Refining an antibody against a four-helix bundle copper-binding protein

The antibody covered a patch of helices and connecting loops on a four-helix bundle copper-binding protein from Sphingobacterium. The surface was rich in glutamate and lysine, and included an exposed methionine and a short glycine-histidine-glycine turn. All structures and binding outcomes here were computed, not measured.

Target sequence: MAYDELVKRCIDLCQQCETACLTCADACLNEKDIDMLRDCIKTDLECAEICGVTARILALNGDFQKDIVRLCQQLCEACAEECEKHAGHGMEHCEACAKACRACAEACKKLVA

Starting antibody Fv: VH: QVQLQQSRAELARPGASVKMSCKASGYTSTNSIIQWVKQRPGQALEWIGYIDIKTDYTKNNQKFKDKATLTADKSSSTAYMQLSSLTSDDSAVYYCARYADDRLYWGQGTTLTVSS VL: DIVLTQSPAILSVTPGDSVSLSCRASQSIEKFLHWYQQRSHESPRLLITYTTTLLSGIPSRFSGNGSGTDFTLNINSVETEDFGMYFCQQSYSSNRTFGGGTKLEIK

Predicted complex (target, then binder):
């Protein structure tokens, strides 16, 4: 895949991941047992921030775009791992977030490979 | 009401492959995770992995990554598990399970017998 | 892999007794510990999620506690339908694992 196509895909998946993480964080705040979800909420918020910045820097063709994409990959992988602890336990928002984070992390990885 | 119907018992020879199914019906939920569990007679449960029927997203127990392949057909709400390179250690009951309505629903189990 | 060690392997009791079943993890799993029951010739049944949360339809005589590495399932005043196997499971790691089980049997 050409680099320009990888960038466009990465922007798209970062934007989707940002939305999924914010949606997940909000949904987690409405759950009864917030103690089990504190780490999930924190990683959601961190992942949303890096995904938003990454998409904007890529759109600007920023000089440091590959450095930010490497960090975005790491934060997306951490967020997915945290959300996956809740899969199959009725936490639908965590399942959706994990999928979005894994897709974004894969796109980031390919872009900086 | 959520129901999980598993395919019938299988008899297979060593080295063969089998594909068993788990059809979900009833409840319309965005949560479509199907988990798979193995149990040999008189033994503990083993977690194989899960698949999201809507998206094909999977996570497998590393122990089963070369043994079990999880797939799904979204249109029929069916999860599949293919077991390859069968040995006598694969003889077991295999369960699927789905969380819904503050409960974990289980299929009835599919018994696999691998004999020479 | 995170190893879950259940003890005792067999627990023989009279109906009406109160019992505690132990599950110990090889590393911290925080509260990502779930308890299952399996009666003879039946599918497993989830009793408790996240160490302490009872599922719908599970009798209040069941309770769970613990965190980190040491977890307990309590059954207050065992009833005849409670005999069978009990398994713990962790979801802390992506490689989820079950314990070896405790058989609760009539004395």
């Amino acid at each position: 895949m050409a680099y320009d196509e990888l960038v466009k895909r990465c922007i798209d998946l970062c934007q989707q991941c940002e939305t999924a993480c914010l949606t997940c964080a909000d949904a987690c705040l409405n759950e009864k047992d917030i103690d089990m979800l504190r780490d999930c909420i924190k990683t959601d918020l961190e992942c949303a921030e890096i995904c938003g910045v990454t998409a904007r820097i890529l759109a600007l063709n920023g000089d440091f775009q590959k450095d930010i994409v490497r960090l975005c990959q790491q934060l997306c992988e951490a967020c997915a791992e945290e959300c996956e602890k809740h899969a199959g336990h009725g936490m639908e928002h965590c399942e959706a977030c994990a999928k979005a984070c894994r897709a974004c992390a894969e796109a980031c990885k390919k872009l900086v490979a | 009401q959520v129901q999980l119907q598993q395919s019938r018992a299988e008899l297979a020879r060593p080295g063969a492959s089998v594909k068993m199914s788990c059809k979900a019906s009833g409840y319309t939920s965005t949560n479509s995770i199907i988990q798979w569990v193995k149990q040999r007679p008189g033994q503990a449960l083993e977690w194989i992995g899960y698949i999201d029927i809507k998206t094909d997203y999977t996570k497998n127990n590393q122990k089963f990554k070369d043994k079990a392949t999880l797939t799904a057909d979204k249109s029929s709400s069916t999860a599949y598990m293919q077991l390859s390179s069968l040995t006598s250690d694969d003889s077991a009951v295999y369960y699927c399970a789905r969380y819904a309505d503050d409960r974990l629903y289980w299929g009835q189990g599919t018994t696999l017998t691998v004999s020479s | 892999d995170i190893v879950l060690t259940q003890s005792p392997a067999i627990l023989s009791v009279t109906p009406g007794d109160s019992v505690s079943l132990s599950c110990r993890a090889s590393q911290s799993i925080e509260k990502f510990l779930h308890w299952y029951q399996q009666r003879s010739h039946e599918s497993p049944r989830l009793l408790i999620t996240y160490t302490t949360t009872l599922l719908s339809g599970i009798p209040s005589r069941f309770s769970g506690n613990g965190s980190g590495t040491d977890f307990t399932l309590n059954i207050n005043s065992v009833e005849t339908e409670d005999f069978g196997m009990y398994f713990c499971q962790q979801s802390y790691s992506s490689n989820r694992t079950f314990g070896g089980g405790t058989k609760l049997e009539i004395k």

Numbering is sequential along each chain. Antibody residues are labelled heavy-chain or light-chain, and all others belong to the target. Each trial was made from, and compared with, the best design so far, called the working design.

Trial 1. Light-chain R96Y replaced a CDR-L3 arginine that hydrogen-bonded to the backbone of E84 and A87. Predicted binding was improved, and the substitution was kept. The tyrosine hydrogen-bonded to the backbone of E84 and G88 and lay against G88, which heavy-chain Q35 also engaged as other contacts around the turn were lost. Glycine leaves its backbone exposed, which probably suited a flat ring with a polar tip.

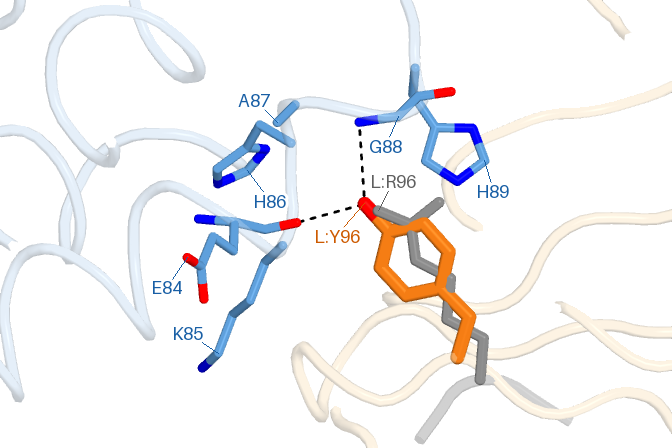
Light-chain R96Y beside target E84, A87 and G88, with the old side chain in gray, the new in orange and target residues in blue. In every panel, a dashed line is a polar contact in that particular model; the text follows the consensus of the predictions, so the two can differ.

Trial 2. Heavy-chain Y99P changed a CDR-H3 tyrosine that rested on H89 and G90. The variant ranked lower and was dropped. Proline touched only G88, and heavy-chain Y50 lost contact with A87. The small ring apparently could not cover the turn as an aromatic side chain did.

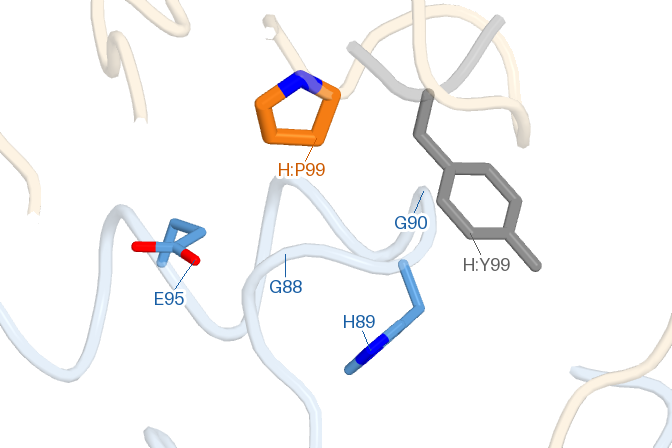
Heavy-chain Y99P near target G88, H89 and G90.

Trial 3. In CDR-L2, light-chain Y50G exchanged a tyrosine that lay against M36 and H86 and hydrogen-bonded to H86. By the model, this design was less likely to bind, so tyrosine stayed. Glycine only grazed M36. Losing both the nonpolar cover for the methionine and the polar partner for the histidine was the likely cost.

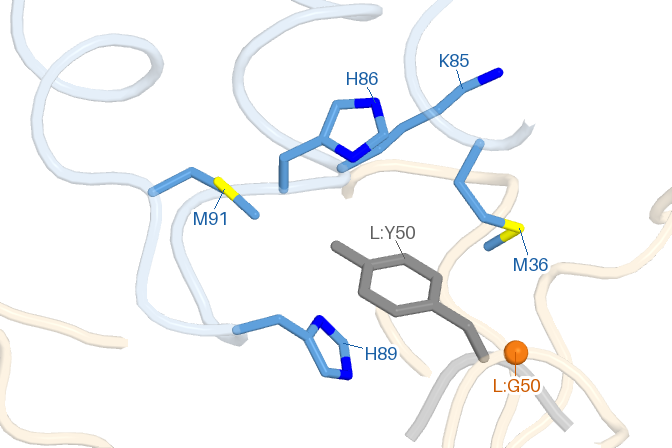
Light-chain Y50G near target M36 and H86.

Trial 4. Heavy-chain I33L and Y99W were made together. The CDR-H1 isoleucine had touched E95, and the tyrosine H89 and G90. Predicted affinity was higher, and both substitutions entered the working design. Leucine still met E95, while tryptophan preserved the tyrosine's contacts and added a hydrogen bond to the G88 backbone. That bond or a better leucine fit could have helped, but the trial could not separate them.

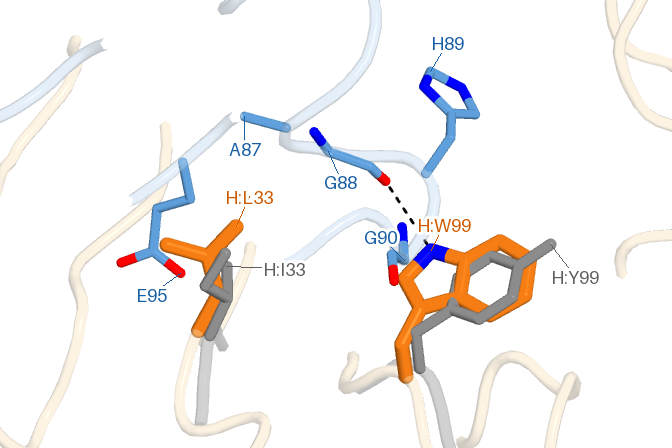
Heavy-chain I33L and Y99W with target G88, H89, G90 and E95.

Trial 5. Light-chain E30K reversed the charge of a CDR-L1 glutamate that sat near the similarly charged D39. Predicted binding was essentially unchanged, and glutamate was retained. The lysine did form a salt bridge with D39. Such pairs can be worth little when water competes for both partners, which may have been the case here.

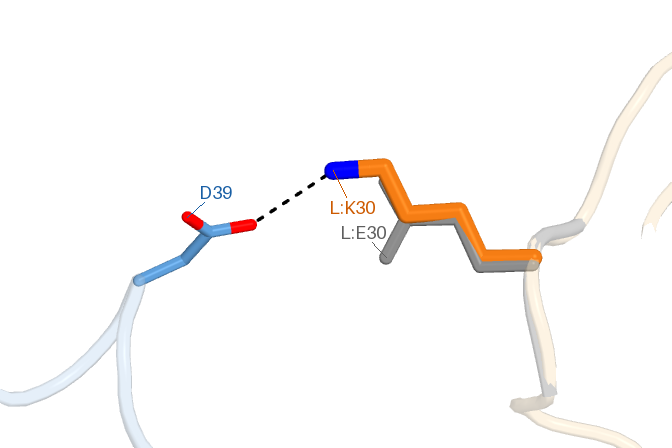
Light-chain E30K opposite target D39.

Trial 6. Light-chain S91T added a methyl group to a CDR-L3 serine that touched K85 and hydrogen-bonded to its backbone. The variant ranked about level with the working design and was not adopted. Threonine kept the hydrogen bond but not the packing. Light-chain Y36 replaced light-chain H34 in bonding to H89, while heavy-chain K59 lost its salt bridge to E84 and heavy-chain W99 its bond to G88. Either small hydroxyl side chain seemed acceptable.

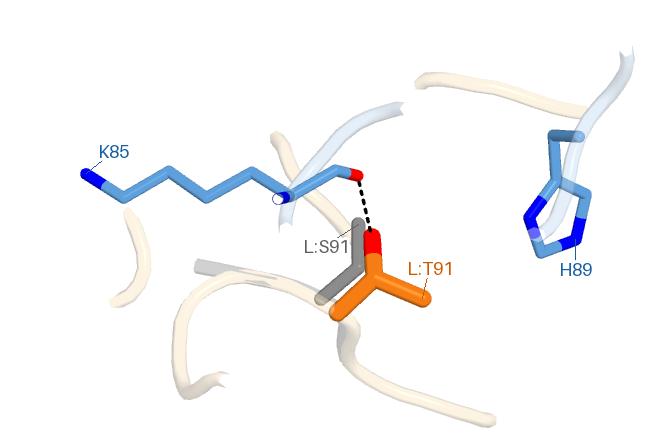
Light-chain S91T near target K85 and H89.

Trial 7. Heavy-chain D52N replaced a CDR-H2 aspartate that pressed against E95, bringing negative charges together. The result was a predicted gain, and asparagine was carried forward. It stayed against E95 and hydrogen-bonded to it. Turning a repelling acid into a donor of similar size probably outweighed the loss of hydrogen bonds from heavy-chain N31 to E92 and from light-chain S94 to E81.

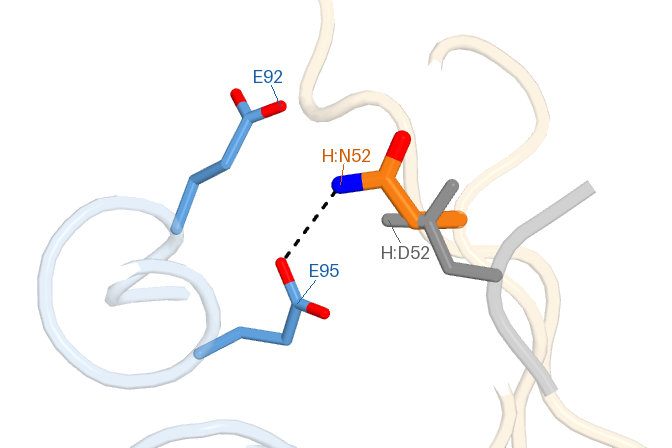
Heavy-chain D52N beside target E92 and E95.

Trial 8. Heavy-chain N52R was paired with light-chain Y96L. The asparagine had bonded to E95, while the tyrosine had bonded to the E84 and G88 backbone and, in the working design, lay against G88 and H89. The pair ranked far lower and was discarded. Arginine formed a salt bridge with E95 and reached E92, but heavy-chain L33 shifted from E95 to G88, and leucine made no lasting target contact. The missing tyrosine, the bulky arginine or both could have been responsible.

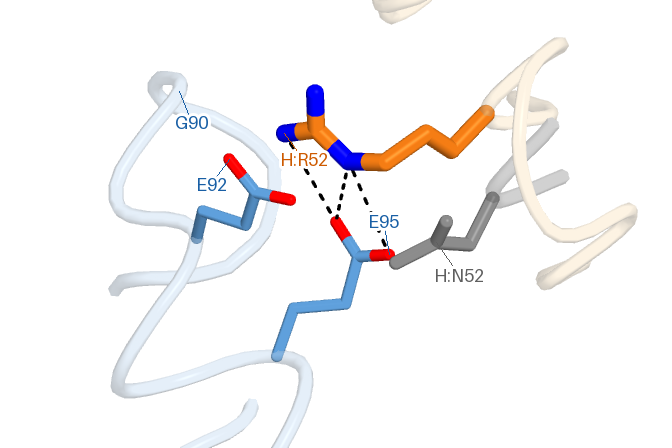
Heavy-chain N52R near target G90, E92 and E95.

Trial 9. Light-chain Y92F and Y96S altered the CDR-L3 tyrosines that met K85 and the E84, G88 and H89 cluster, respectively. Predicted binding was reduced, and neither was kept. Phenylalanine still lay against K85, but serine had no stable contact, and light-chain S94 no longer packed against E84. Serine was the likelier cause, being too short to place its hydroxyl where the tyrosine's had been, though it was not tested alone.

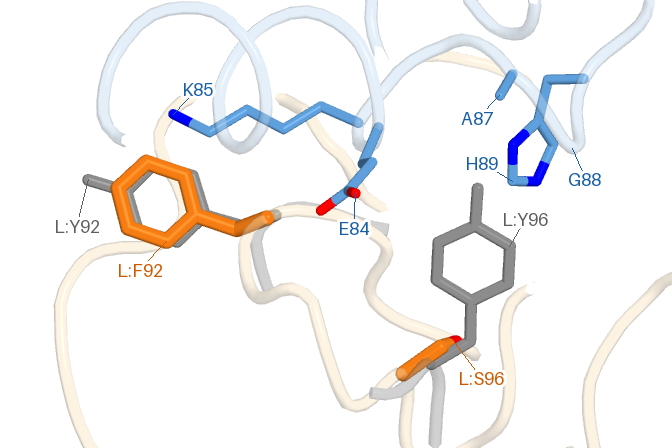
Light-chain Y92F and Y96S with target E84, K85, G88 and H89.

Trial 10. Heavy-chain T30F changed a CDR-H1 threonine that only brushed E92, while light-chain Y96L again replaced the tyrosine at G88 and H89. The model judged the pair less likely to bind, and it was set aside. Neither new side chain held on to the target, and light-chain S94 lost its hydrogen bond to E84. The tyrosine had more contacts to lose, so suspicion fell mainly on its removal. The milder predicted loss than in trial 8 hinted that the arginine there had carried its own cost.

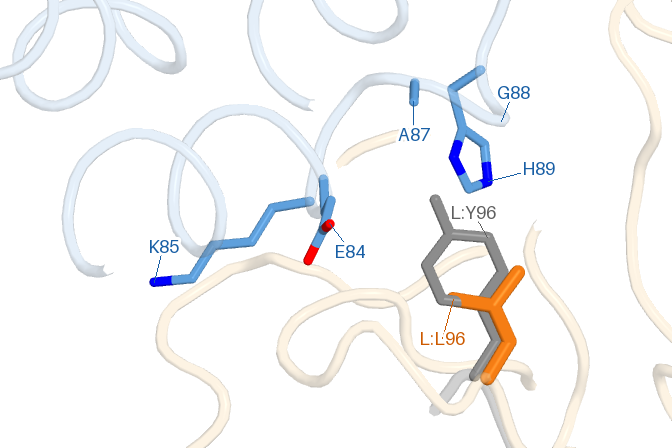
Light-chain Y96L near target E84, G88 and H89.

Trial 11. Heavy-chain W99Y restored the original residue in place of a tryptophan that covered H89 and G90 and bonded to the G88 backbone. Predicted affinity hardly moved, and tryptophan remained. Tyrosine lacked the hydrogen bond but lay across G88, H89 and G90. Aromatic coverage therefore seemed more important than that bond, and tryptophan could not be assumed to explain trial 4.

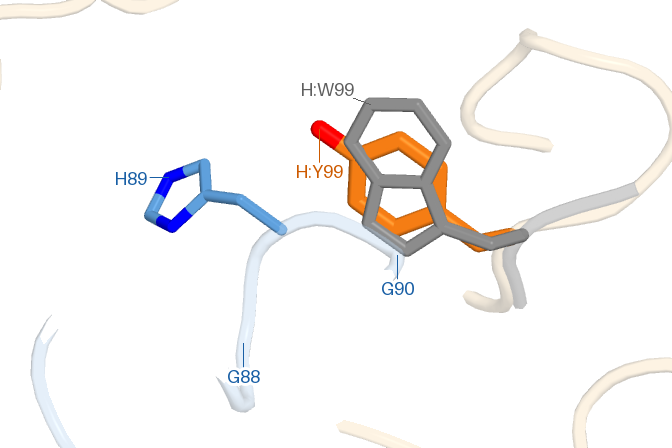
Heavy-chain W99Y over target G88, H89 and G90.

Trial 12. Heavy-chain Y57F and light-chain S91R changed a CDR-H2 tyrosine resting on K99 and the serine bonded to the K85 backbone. A large predicted loss followed, and both were rejected. Phenylalanine preserved the K99 contact, whereas arginine left K85 to touch and hydrogen-bond to G88. Light-chain K31 and F32 came away from M36, and heavy-chain K59 stopped packing against E84. A long side chain in a small residue's place may have displaced the interface, although the substitutions were not separated.

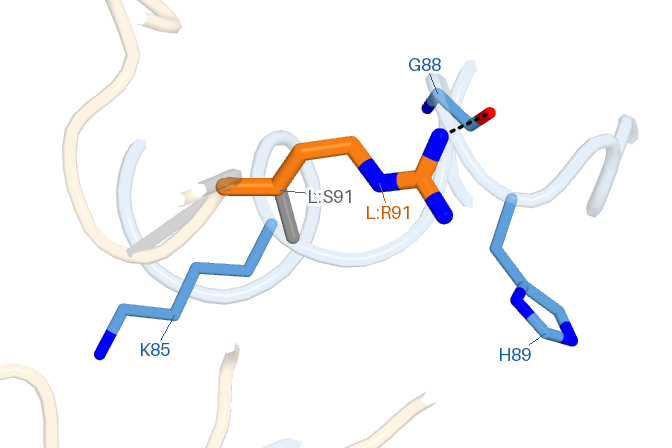
Light-chain S91R near target K85, G88 and H89.

Trial 13. Heavy-chain W99F and light-chain Y96R replaced aromatic residues that each bonded to the G88 backbone and touched H89. Predicted affinity was much lower, so the working design stood. Phenylalanine still covered H89 and G90, and arginine returned to the E84 and A87 backbone, but neither bonded to G88. Light-chain Q89 also lost its bond to H89. Trial 1 suggested that arginine explained at least part of the drop, while phenylalanine's share remained unknown.

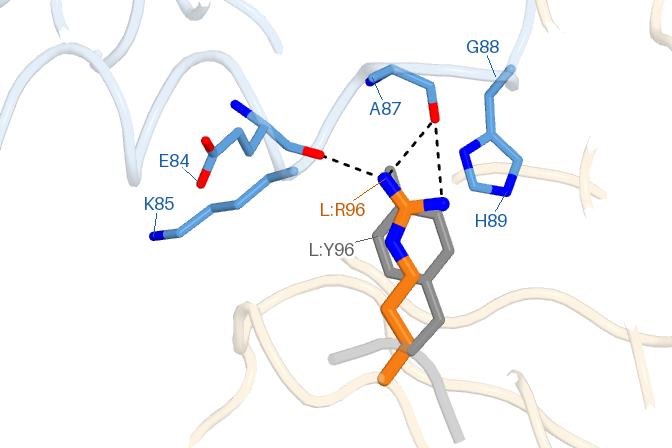
Light-chain Y96R with target E84, A87, G88 and H89.

Trial 14. Light-chain Y92W enlarged the ring lying against K85. The model found the variant about as likely to bind, and it was not taken forward. Tryptophan made the same contact. Either ring could presumably cover the lysine's hydrocarbon stem, leaving the extra surface with little to do.

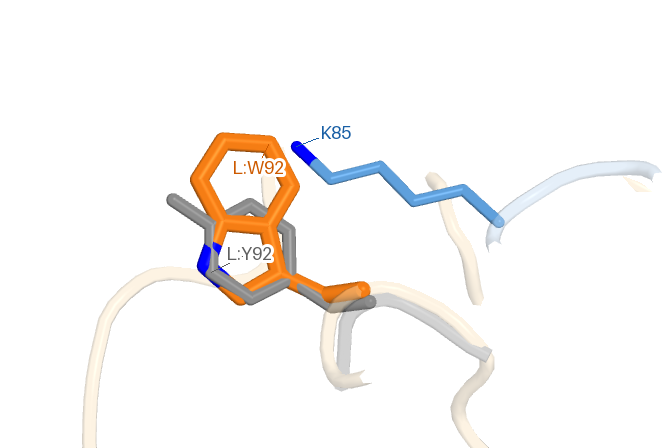
Light-chain Y92W beside target K85.

Trial 15. Light-chain Y96P substituted, on its own, the tyrosine that bonded to E84 and G88 and rested on G88 and H89. This design ranked lower, and tyrosine was retained. Proline made no persistent contact, and light-chain S91 and S94 lost their packing against K85 and E84. Proline may also have distorted the loop, but its failure to reach the target matched that of leucine and serine.

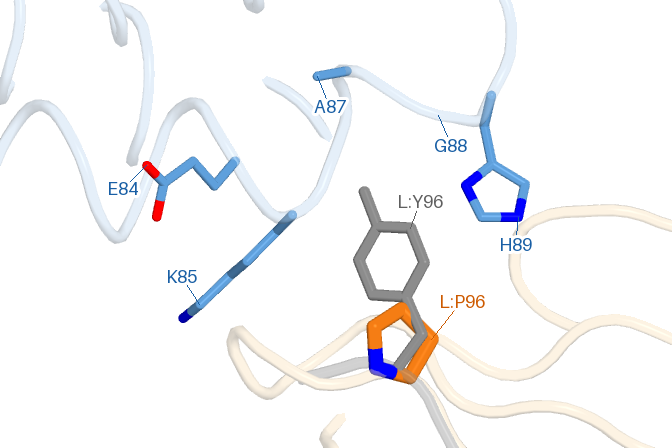
Light-chain Y96P near target E84, K85, G88 and H89.

Trial 16. Heavy-chain L33W put a large ring in place of the leucine touching E95. Predicted binding was sharply reduced, and leucine stayed. Tryptophan lay against A87 and G88 instead, while heavy-chain Y57 gained contacts with E84 and E95, and light-chain S94 with E81. The added contacts did not explain the result, though crowding beside the turn was one possibility.

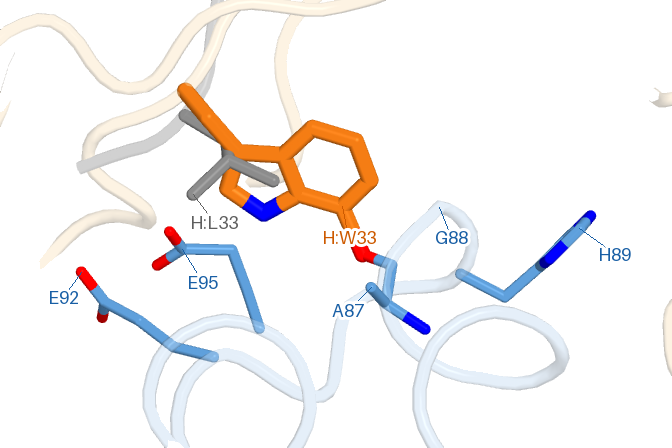
Heavy-chain L33W near target A87, G88 and E95.

The best design overall came from trial 7 and carried light-chain R96Y with heavy-chain I33L, D52N and Y99W. It ranked far higher than the start, and its interface was predicted with confidence.

Final antibody Fv: VH: QVQLQQSRAELARPGASVKMSCKASGYTSTNSLIQWVKQRPGQALEWIGYINIKTDYTKNNQKFKDKATLTADKSSSTAYMQLSSLTSDDSAVYYCARWADDRLYWGQGTTLTVSS VL: DIVLTQSPAILSVTPGDSVSLSCRASQSIEKFLHWYQQRSHESPRLLITYTTTLLSGIPSRFSGNGSGTDFTLNINSVETEDFGMYFCQQSYSSNYTFGGGTKLEIK

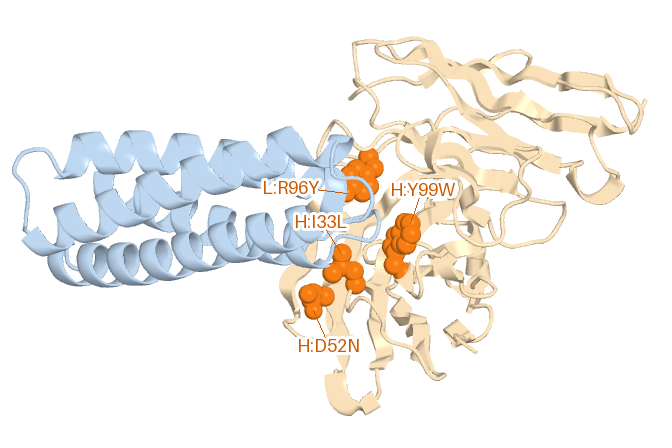
The whole final complex, with the target in pale blue, the antibody in pale orange and side chains that differ from the start as orange spheres.

The predictions favored aromatic cover over the G88 to G90 turn. Light-chain position 96 did best with tyrosine, which combined packing with backbone hydrogen bonds, and heavy-chain position 99 accepted tryptophan or tyrosine. To one side, M36 and H86 favored keeping light-chain Y50. To the other, E95 favored a compact neutral donor at heavy-chain position 52, with a medium aliphatic residue at heavy-chain position 33. K85 was served by serine or threonine at light-chain position 91 and by tyrosine or tryptophan at light-chain position 92.

The models argued against removing the rings over the turn or M36, against an acid facing E95, and against tryptophan at heavy-chain position 33. Arginine at heavy-chain position 52 or light-chain position 91 also looked unfavorable, although each was tried only in a pair. A salt bridge to D39 brought no predicted gain, so close fit around the turn appeared to matter more than added charge pairs.